# Antibody variants against a Rho-binding antiterminator

The target is the Rho-binding antiterminator from Christiangramia: MNVQQLFDTLFSLFRNGKKIHIFYVEKRLRFGKYHVLHLDDCELLPDESGRVEIGRGNDVDTILTQANQEYENVKLCQECCESDKPKLKA

The starting antibody Fv, numbered sequentially along its heavy (HC) and light (LC) chains, is: VH: DVQLVESGGGLVQPGGSRKLSCAASGFTSSRGSSHWVRQAPEMGLEWVAYITLRQGKIYYGDTVKGRFTISRDNPKNTLFLQMTSLRSEDTAMYYCARTEYPRDDPDILRDYWGQGTSVTVSS VL: NIMLTQSPSSLAVSAGERVTMSCKSTQSLSSPYFPNIDLAWYQQKPGQSPKLLIYWVSNRASGVPDRFTGSGSGTDFTLTINSVQPEDLAVYYCHQSNYGHTFGGGTKLEIK

A model of the two together, with the target as the first chain:
Amino acid sequence: MNVQQLFDTLFSLFRNGKKIHIFYVEKRLRFGKYHVLHLDDCELLPDESGRVEIGRGNDVDTILTQANQEYENVKLCQECCESDKPKLKA
Amino acid sequence: DVQLVESGGGLVQPGGSRKLSCAASGFTSSRGSSHWVRQAPEMGLEWVAYITLRQGKIYYGDTVKGRFTISRDNPKNTLFLQMTSLRSEDTAMYYCARTEYPRDDPDILRDYWGQGTSVTVSS
Amino acid sequence: NIMLTQSPSSLAVSAGERVTMSCKSTQSLSSPYFPNIDLAWYQQKPGQSPKLLIYWVSNRASGVPDRFTGSGSGTDFTLTINSVQPEDLAVYYCHQSNYGHTFGGGTKLEIK
Repeated sequence: MNVQQLFDTLFSLFRNGKKIHIFYVEKRLRFGKYHVLHLDDCELLPDESGRVEIGRGNDVDTILTQANQEYENVKLCQECCESDKPKLKA
Repeated sequence: DVQLVESGGGLVQPGGSRKLSCAASGFTSSRGSSHWVRQAPEMGLEWVAYITLRQGKIYYGDTVKGRFTISRDNPKNTLFLQMTSLRSEDTAMYYCARTEYPRDDPDILRDYWGQGTSVTVSS
Repeated sequence: NIMLTQSPSSLAVSAGERVTMSCKSTQSLSSPYFPNIDLAWYQQKPGQSPKLLIYWVSNRASGVPDRFTGSGSGTDFTLTINSVQPEDLAVYYCHQSNYGHTFGGGTKLEIK
């Protein structure tokens, strides 16, 4: 990768205005009921052996839908996903 | 055997500055957050700021944003609150608090508080 | 920002009585996306720091007697003390961290 290619990549990320996140599903089935979805920078992210990368993107709803196709019941981590999730009020 | 001890309070003039410290000891978890919470005399609790233990993400309450800075010295297990442009409404007991999630059971929440340090902003 | 309104602001009861106090949020804290509602109850005895009693609406913190129970969903949450003891003299605060961090104004419990 030359210097111009690196610059163009970095500039494109800033121009788009949205950060791409890596999403992980916690392997542990909590209370026998659900798995938890985390961002890659989550304070509560399990160690590598306790997690599976489910997808990358900037839309948590899309990733959650992908996760629920592979896992029966997936919930968002309240620590990392609290401020970005859609509100459910009518 | 865990302990949080605040220090650095006292009397300060309006417009002045003060740096609070919170020494932590006996903690073994690295997941959670450290907080500053204040309570004006005979009033309720107000959340001031927090910083996450591993990632260092910082958040402020609206009433202090731009005037207060939370920071830490991890080697010394010390949390700080740098306060500037102090006003009379900043007069309060300032508590250091810590929320932890045990490494092997993230469904358990543990919460710890210091005894507080008093800041009085008076002309 | 979410506001939490606690009621009553104060009450006085005899030891052994059942006490119920309310915390109401300006918007629903319930969500199908999250496993728990981050609604907690803190106890602050005179001259002391706050102490966590209940987290996630109904989970008792370590060492909290089983006479303390929490319940609720949506916008309405309740702390109940089934048989009040003299050492329960305190101000009780609810707290939410679903959307920022907010404390209620407190409910002062006095023992006759």

All structures and rankings here are computed predictions of interface quality, untested by experiment.

## Around CDR-H2

HC Q55 and K57 both touch target D41, the lysine through a salt bridge. What do HC Q55N and K57R do?

The variant ranks better and becomes the parent sequence. R57 keeps the salt bridge, while N55 hydrogen-bonds to the backbone of target D41 and C42. The shorter amide may fit this stretch more closely.

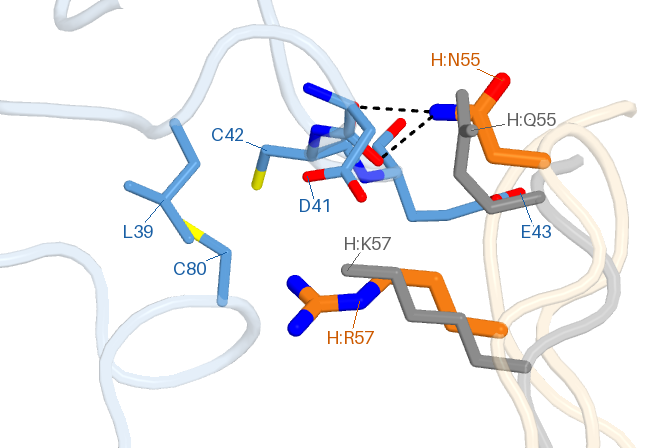
HC Q55N and K57R near target D41, C42 and E43, with old side chains gray, new ones orange and target residues blue. Here and below, any dashes link polar atoms that lie close in one sampled model; the text follows the consensus of the predictions, so the two can differ.

The backbones of HC L53 and LC P32 bond to target E43 and K75, respectively, and LC Y33 touches target D61, L64 and L76. How do HC L53Y, LC P32Y and LC Y33R fare?

They rank far better and are carried forward. LC R33 forms a salt bridge with target D61 while still lying against both leucines, and HC R57 gains one with target E79. Arginine plausibly suits this partly acidic, partly greasy site, though no mutation is isolated.

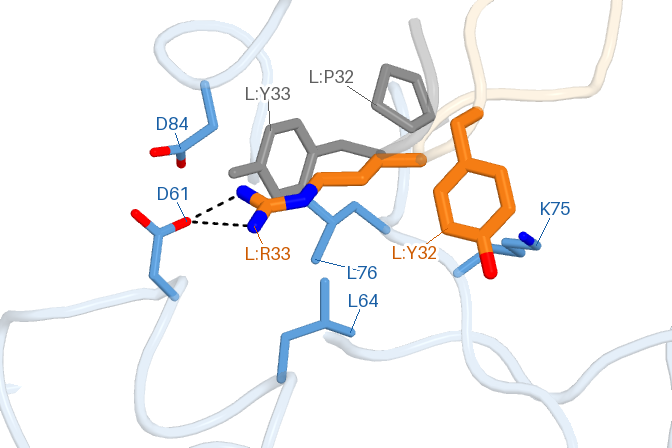
LC Y33R and P32Y with target D61, L64, K75 and L76.

HC R54 contacts target E43, HC Y101 rests on target L44, and HC D107 pairs with target R28. What follows from HC R54D, Y101E and D107I?

The result ranks far worse, with no reliable placement on the target. Putting an acid beside target E43 and removing the partner of target R28 could both be costly.

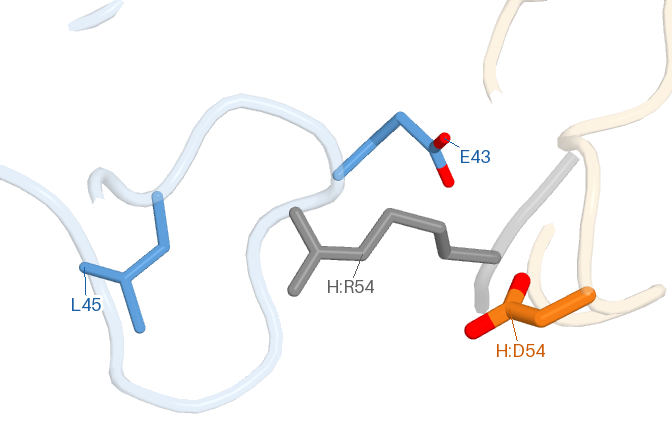
HC R54D overlaid on the parent's pose, near target E43 and L45.

HC Y53 only grazes target E43, whereas HC Y59 hydrogen-bonds to target E82. What about HC Y53N with Y59M?

This pair ranks far lower. N53 makes a backbone bond to target E43, but M59 scarcely reaches target E82. The lost tyrosine bond may contribute, but the contacts do not explain so large a drop.

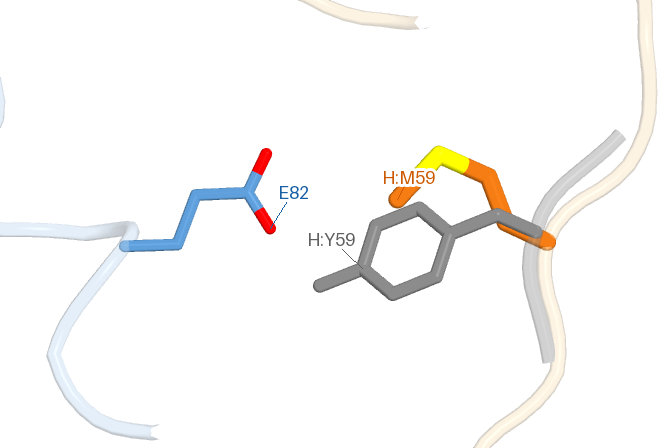
HC Y59M beside target E82.

## Along CDR-L1

LC R33 pairs with target D61, and LC D38 hydrogen-bonds to target Q78. Where do LC R33Y and D38K land?

They rank far worse, and the pose is uncertain. Tyrosine cannot form the salt bridge, and lysine reverses the charge beside target Q78; either might matter.

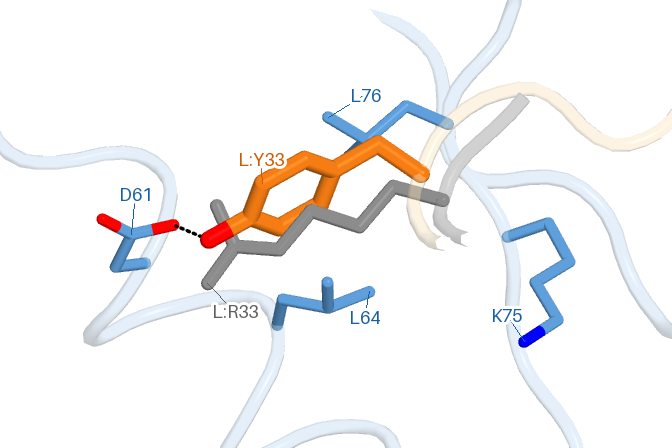
LC R33Y with target D61, L64, K75 and L76.

HC S34 has no steady contact, HC N55 bonds to target D41 and E43, and LC F34 nestles among target L76, C77, Q78, C81, D84 and K85. How do HC S34M, HC N55S and LC F34Y compare?

The variant ranks far lower and lacks a dependable pose. A bulkier HC residue 34, a shorter HC residue 55 and an added hydroxyl in the pocket are all possible causes.

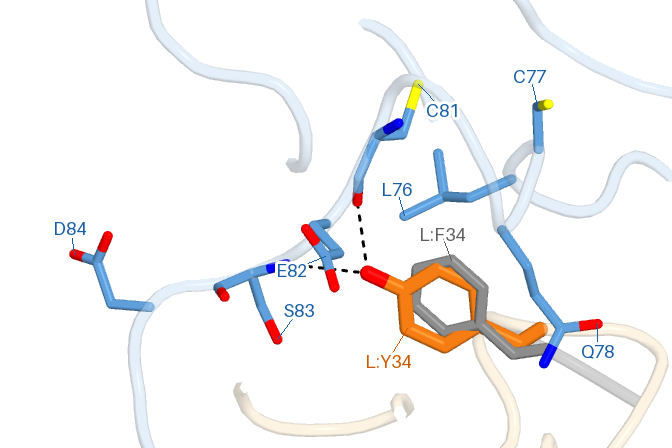
LC F34Y among target L76, C77, Q78 and C81.

HC S33 makes no lasting contact, and LC N36 bonds to target Q78 through its own backbone. What comes of HC S33T and LC N36L?

The pair ranks higher and enters the parent sequence. HC T33 still has no steady partner. LC L36 keeps the backbone bond and adds contact with target F31, although LC D38 loses its bond to target Q78. Leucine against an aromatic ring is the likelier source of the gain.

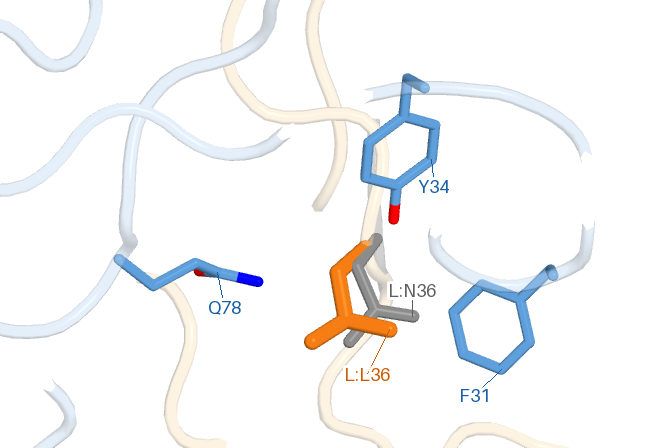
LC N36L near target F31, Y34 and Q78.

LC S31 touches target P86, and LC F34 fills the pocket between target L76 and K85. What is the effect of LC S31V and F34N?

The variant ranks far worse, with no trustworthy pose. A small polar asparagine probably cannot replace the ring's broad contact, though the valine may share responsibility.

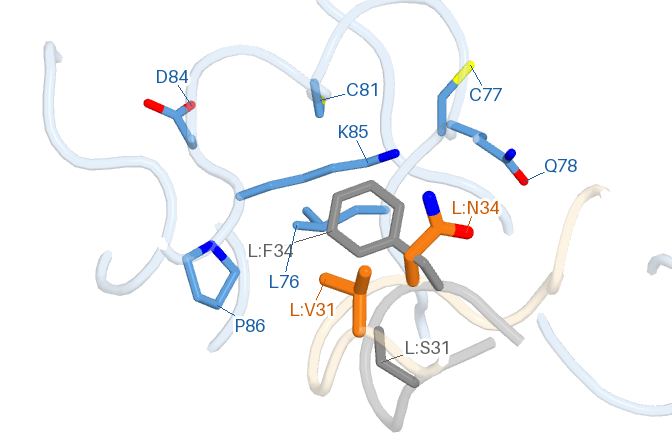
LC F34N and S31V near target L76, C81, K85 and P86.

LC R33 pairs with target D61, and LC L36 leans on target F31. What happens with LC R33Y and L36N?

Restoring these starting residues ranks far lower. Y33 keeps the leucine contacts but trades the salt bridge for a hydrogen bond, and N36 loses target F31. This supports the earlier mutations as a pair without separating them.

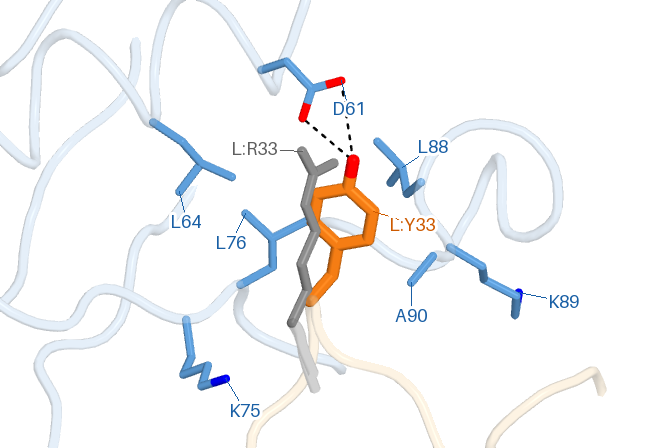
LC R33Y beside target D61, L64 and L76.

## Across CDR-H2 and the light-chain loops

HC R54 lies against target E43, HC R57 pairs with target E79 and E82, and LC Y99 contacts target K85, P86 and L88. How do HC R54A, HC R57G and LC Y99V rank?

They rank far worse, leaving the binding mode unresolved. Three large side chains shrink, and losing two positive charges opposite glutamates is likely part of the cost.

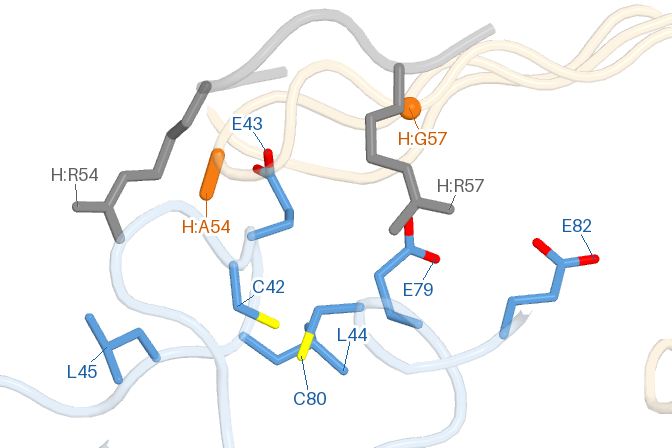
HC R54A and R57G overlaid on the parent's pose, near target E43, E79 and E82.

HC N55 bonds to the backbone of target D41, and LC F34 sits against target L76 and C81. What do HC N55S and LC F34Y do on their own?

Again the variant ranks far lower. S55 touches target D41 without that bond, and HC R57 loses its salt bridge to target E79. LC Y34 keeps the pocket contacts and adds a bond to the target C81 backbone, so an extra hydrogen bond is no guarantee of improvement.

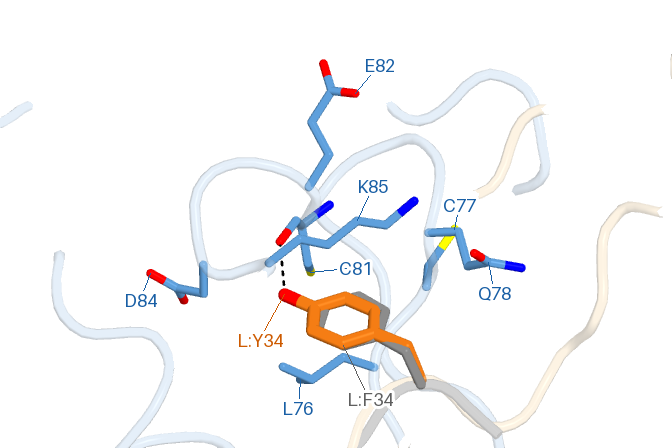
LC F34Y with target L76, Q78, C81 and K85.

HC Y53 makes a backbone bond to target E43, and LC R33 spans target D61, L64 and L76. What results from HC Y53F and LC R33M?

The ranking is about the same, and the parent sequence stays. F53 retains its backbone bond. M33 gives up the salt bridge but lies against target L64, K75 and L76, suggesting that a long, flexible side chain can serve here without a charge.

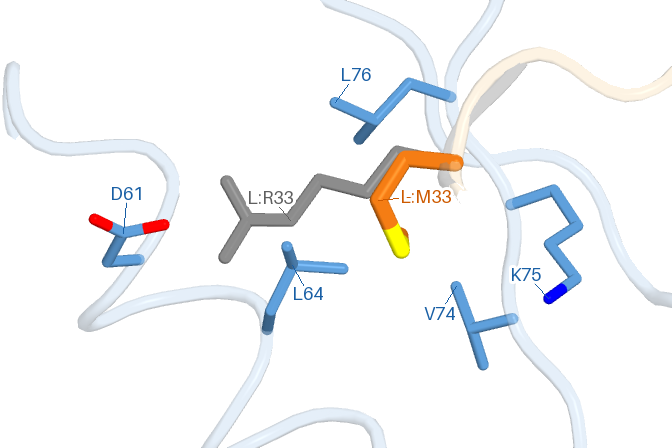
LC R33M with target D61, L64, K75 and L76.

HC N55 bonds to target D41, HC R57 pairs with target E79 and E82, and LC F34 occupies its pocket. How do HC N55S, HC R57K and LC F34Y perform?

They rank far worse and yield no convincing pose. N55S and F34Y already rank poorly together, so little can be inferred about lysine.

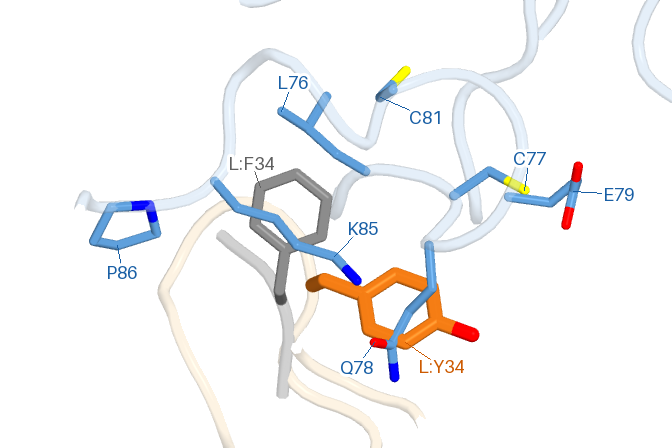
LC F34Y overlaid on the parent's pose, near target L76, Q78 and C81.

LC R33 reaches target D61, L64 and L76, while LC Y99 rests against target K85 and L88. What about LC R33S with Y99D?

The ranking is far lower and the placement unreliable. Serine is probably too short to cover the leucines, and aspartate lacks the tyrosine's ring.

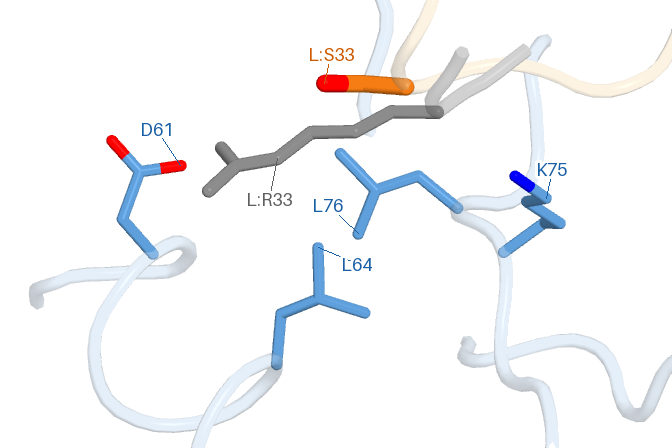
LC R33S near target D61, L64 and L76.

## Around CDR-H1 and CDR-H3

HC R31 contacts target E43, L44 and L45, and HC Y59 bonds to target E82. How do HC R31H and Y59H fare?

The variant ranks about level with the parent sequence, which is retained. H31 bonds to the target E43 backbone, and H59 hardly meets target E82. The tyrosine's bond therefore seems dispensable, so its loss alone is unlikely to explain the drop with HC Y53N and Y59M.

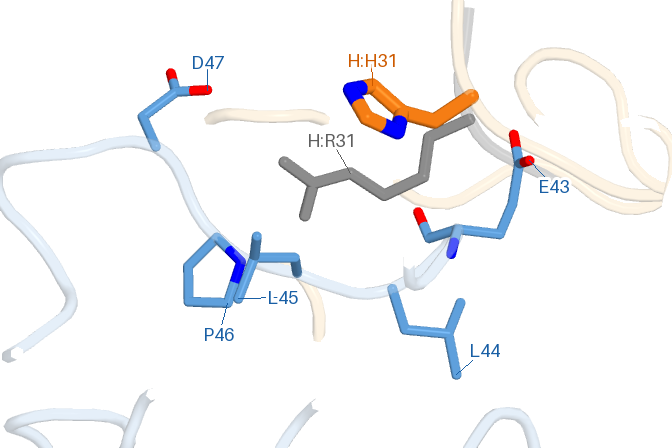
HC R31H beside target E43, L44 and L45.

HC D107 forms a salt bridge with target R28, and LC F34 lies against target L76, C81 and their neighbours. What do HC D107T and LC F34W bring?

They rank worse. T107 has no steady contact, while W34 loses target C81, reaches target P86 and bonds to the target C77 backbone. The missing charge pair or the larger ring could be responsible.

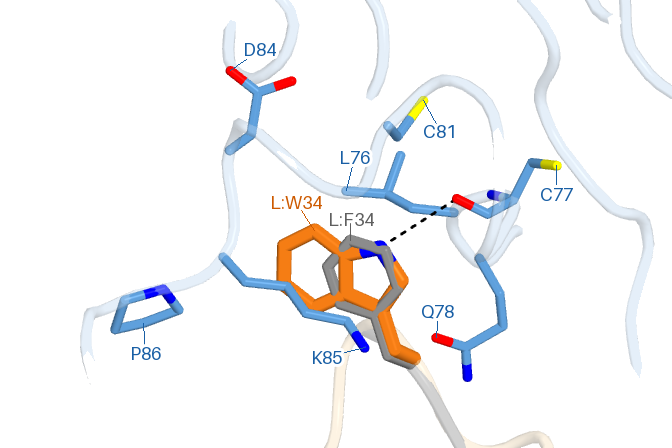
LC F34W among target L76, C77, C81 and P86.

HC Y101 rests on target L44, and LC D38 only brushes target Q78. Where do HC Y101Q and LC D38E leave the ranking?

It is essentially unchanged, and neither mutation is kept. Q101 still touches target L44, and the longer E38 reaches target Q78. That leucine contact apparently needs no aromatic ring.

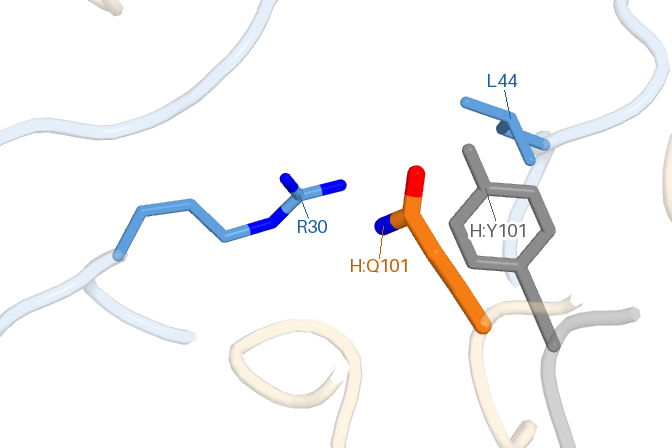
HC Y101Q near target R30 and L44.

## What the target wants

The best design carries HC S33T, L53Y, Q55N and K57R with LC P32Y, Y33R and N36L. It ranks far better than the start and has a confidently predicted interface.

Its sequence is: VH: DVQLVESGGGLVQPGGSRKLSCAASGFTSSRGTSHWVRQAPEMGLEWVAYITYRNGRIYYGDTVKGRFTISRDNPKNTLFLQMTSLRSEDTAMYYCARTEYPRDDPDILRDYWGQGTSVTVSS VL: NIMLTQSPSSLAVSAGERVTMSCKSTQSLSSYRFPLIDLAWYQQKPGQSPKLLIYWVSNRASGVPDRFTGSGSGTDFTLTINSVQPEDLAVYYCHQSNYGHTFGGGTKLEIK

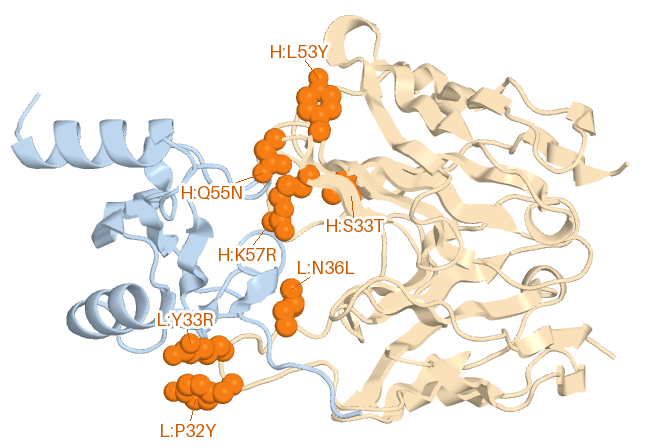
The final complex, with the target pale blue, the binder pale orange and side chains that differ from the start as orange spheres.

Because the mutations come in groups, single-position preferences are inferences. In CDR-L1, the predictions favor a long, flexible arginine or methionine at LC 33 over target L64 and L76, phenylalanine at LC 34 in the pocket by target C81, and leucine at LC 36 against target F31. LC Y99 adds a ring beside target K85 and L88.

On the heavy chain, they favor arginines at HC 54 and 57 facing target E43, E79 and E82, asparagine at HC 55 for the target D41 backbone, and aspartate at HC 107 opposite target R28. HC 31, 53, 59 and 101 and LC 38 appear to tolerate some substitutions.

The predictions argue against an acid facing target E43, shrinking the CDR-H2 arginines or LC Y99, serine or tyrosine at LC 33, and replacing LC F34, especially with tyrosine alongside HC N55S.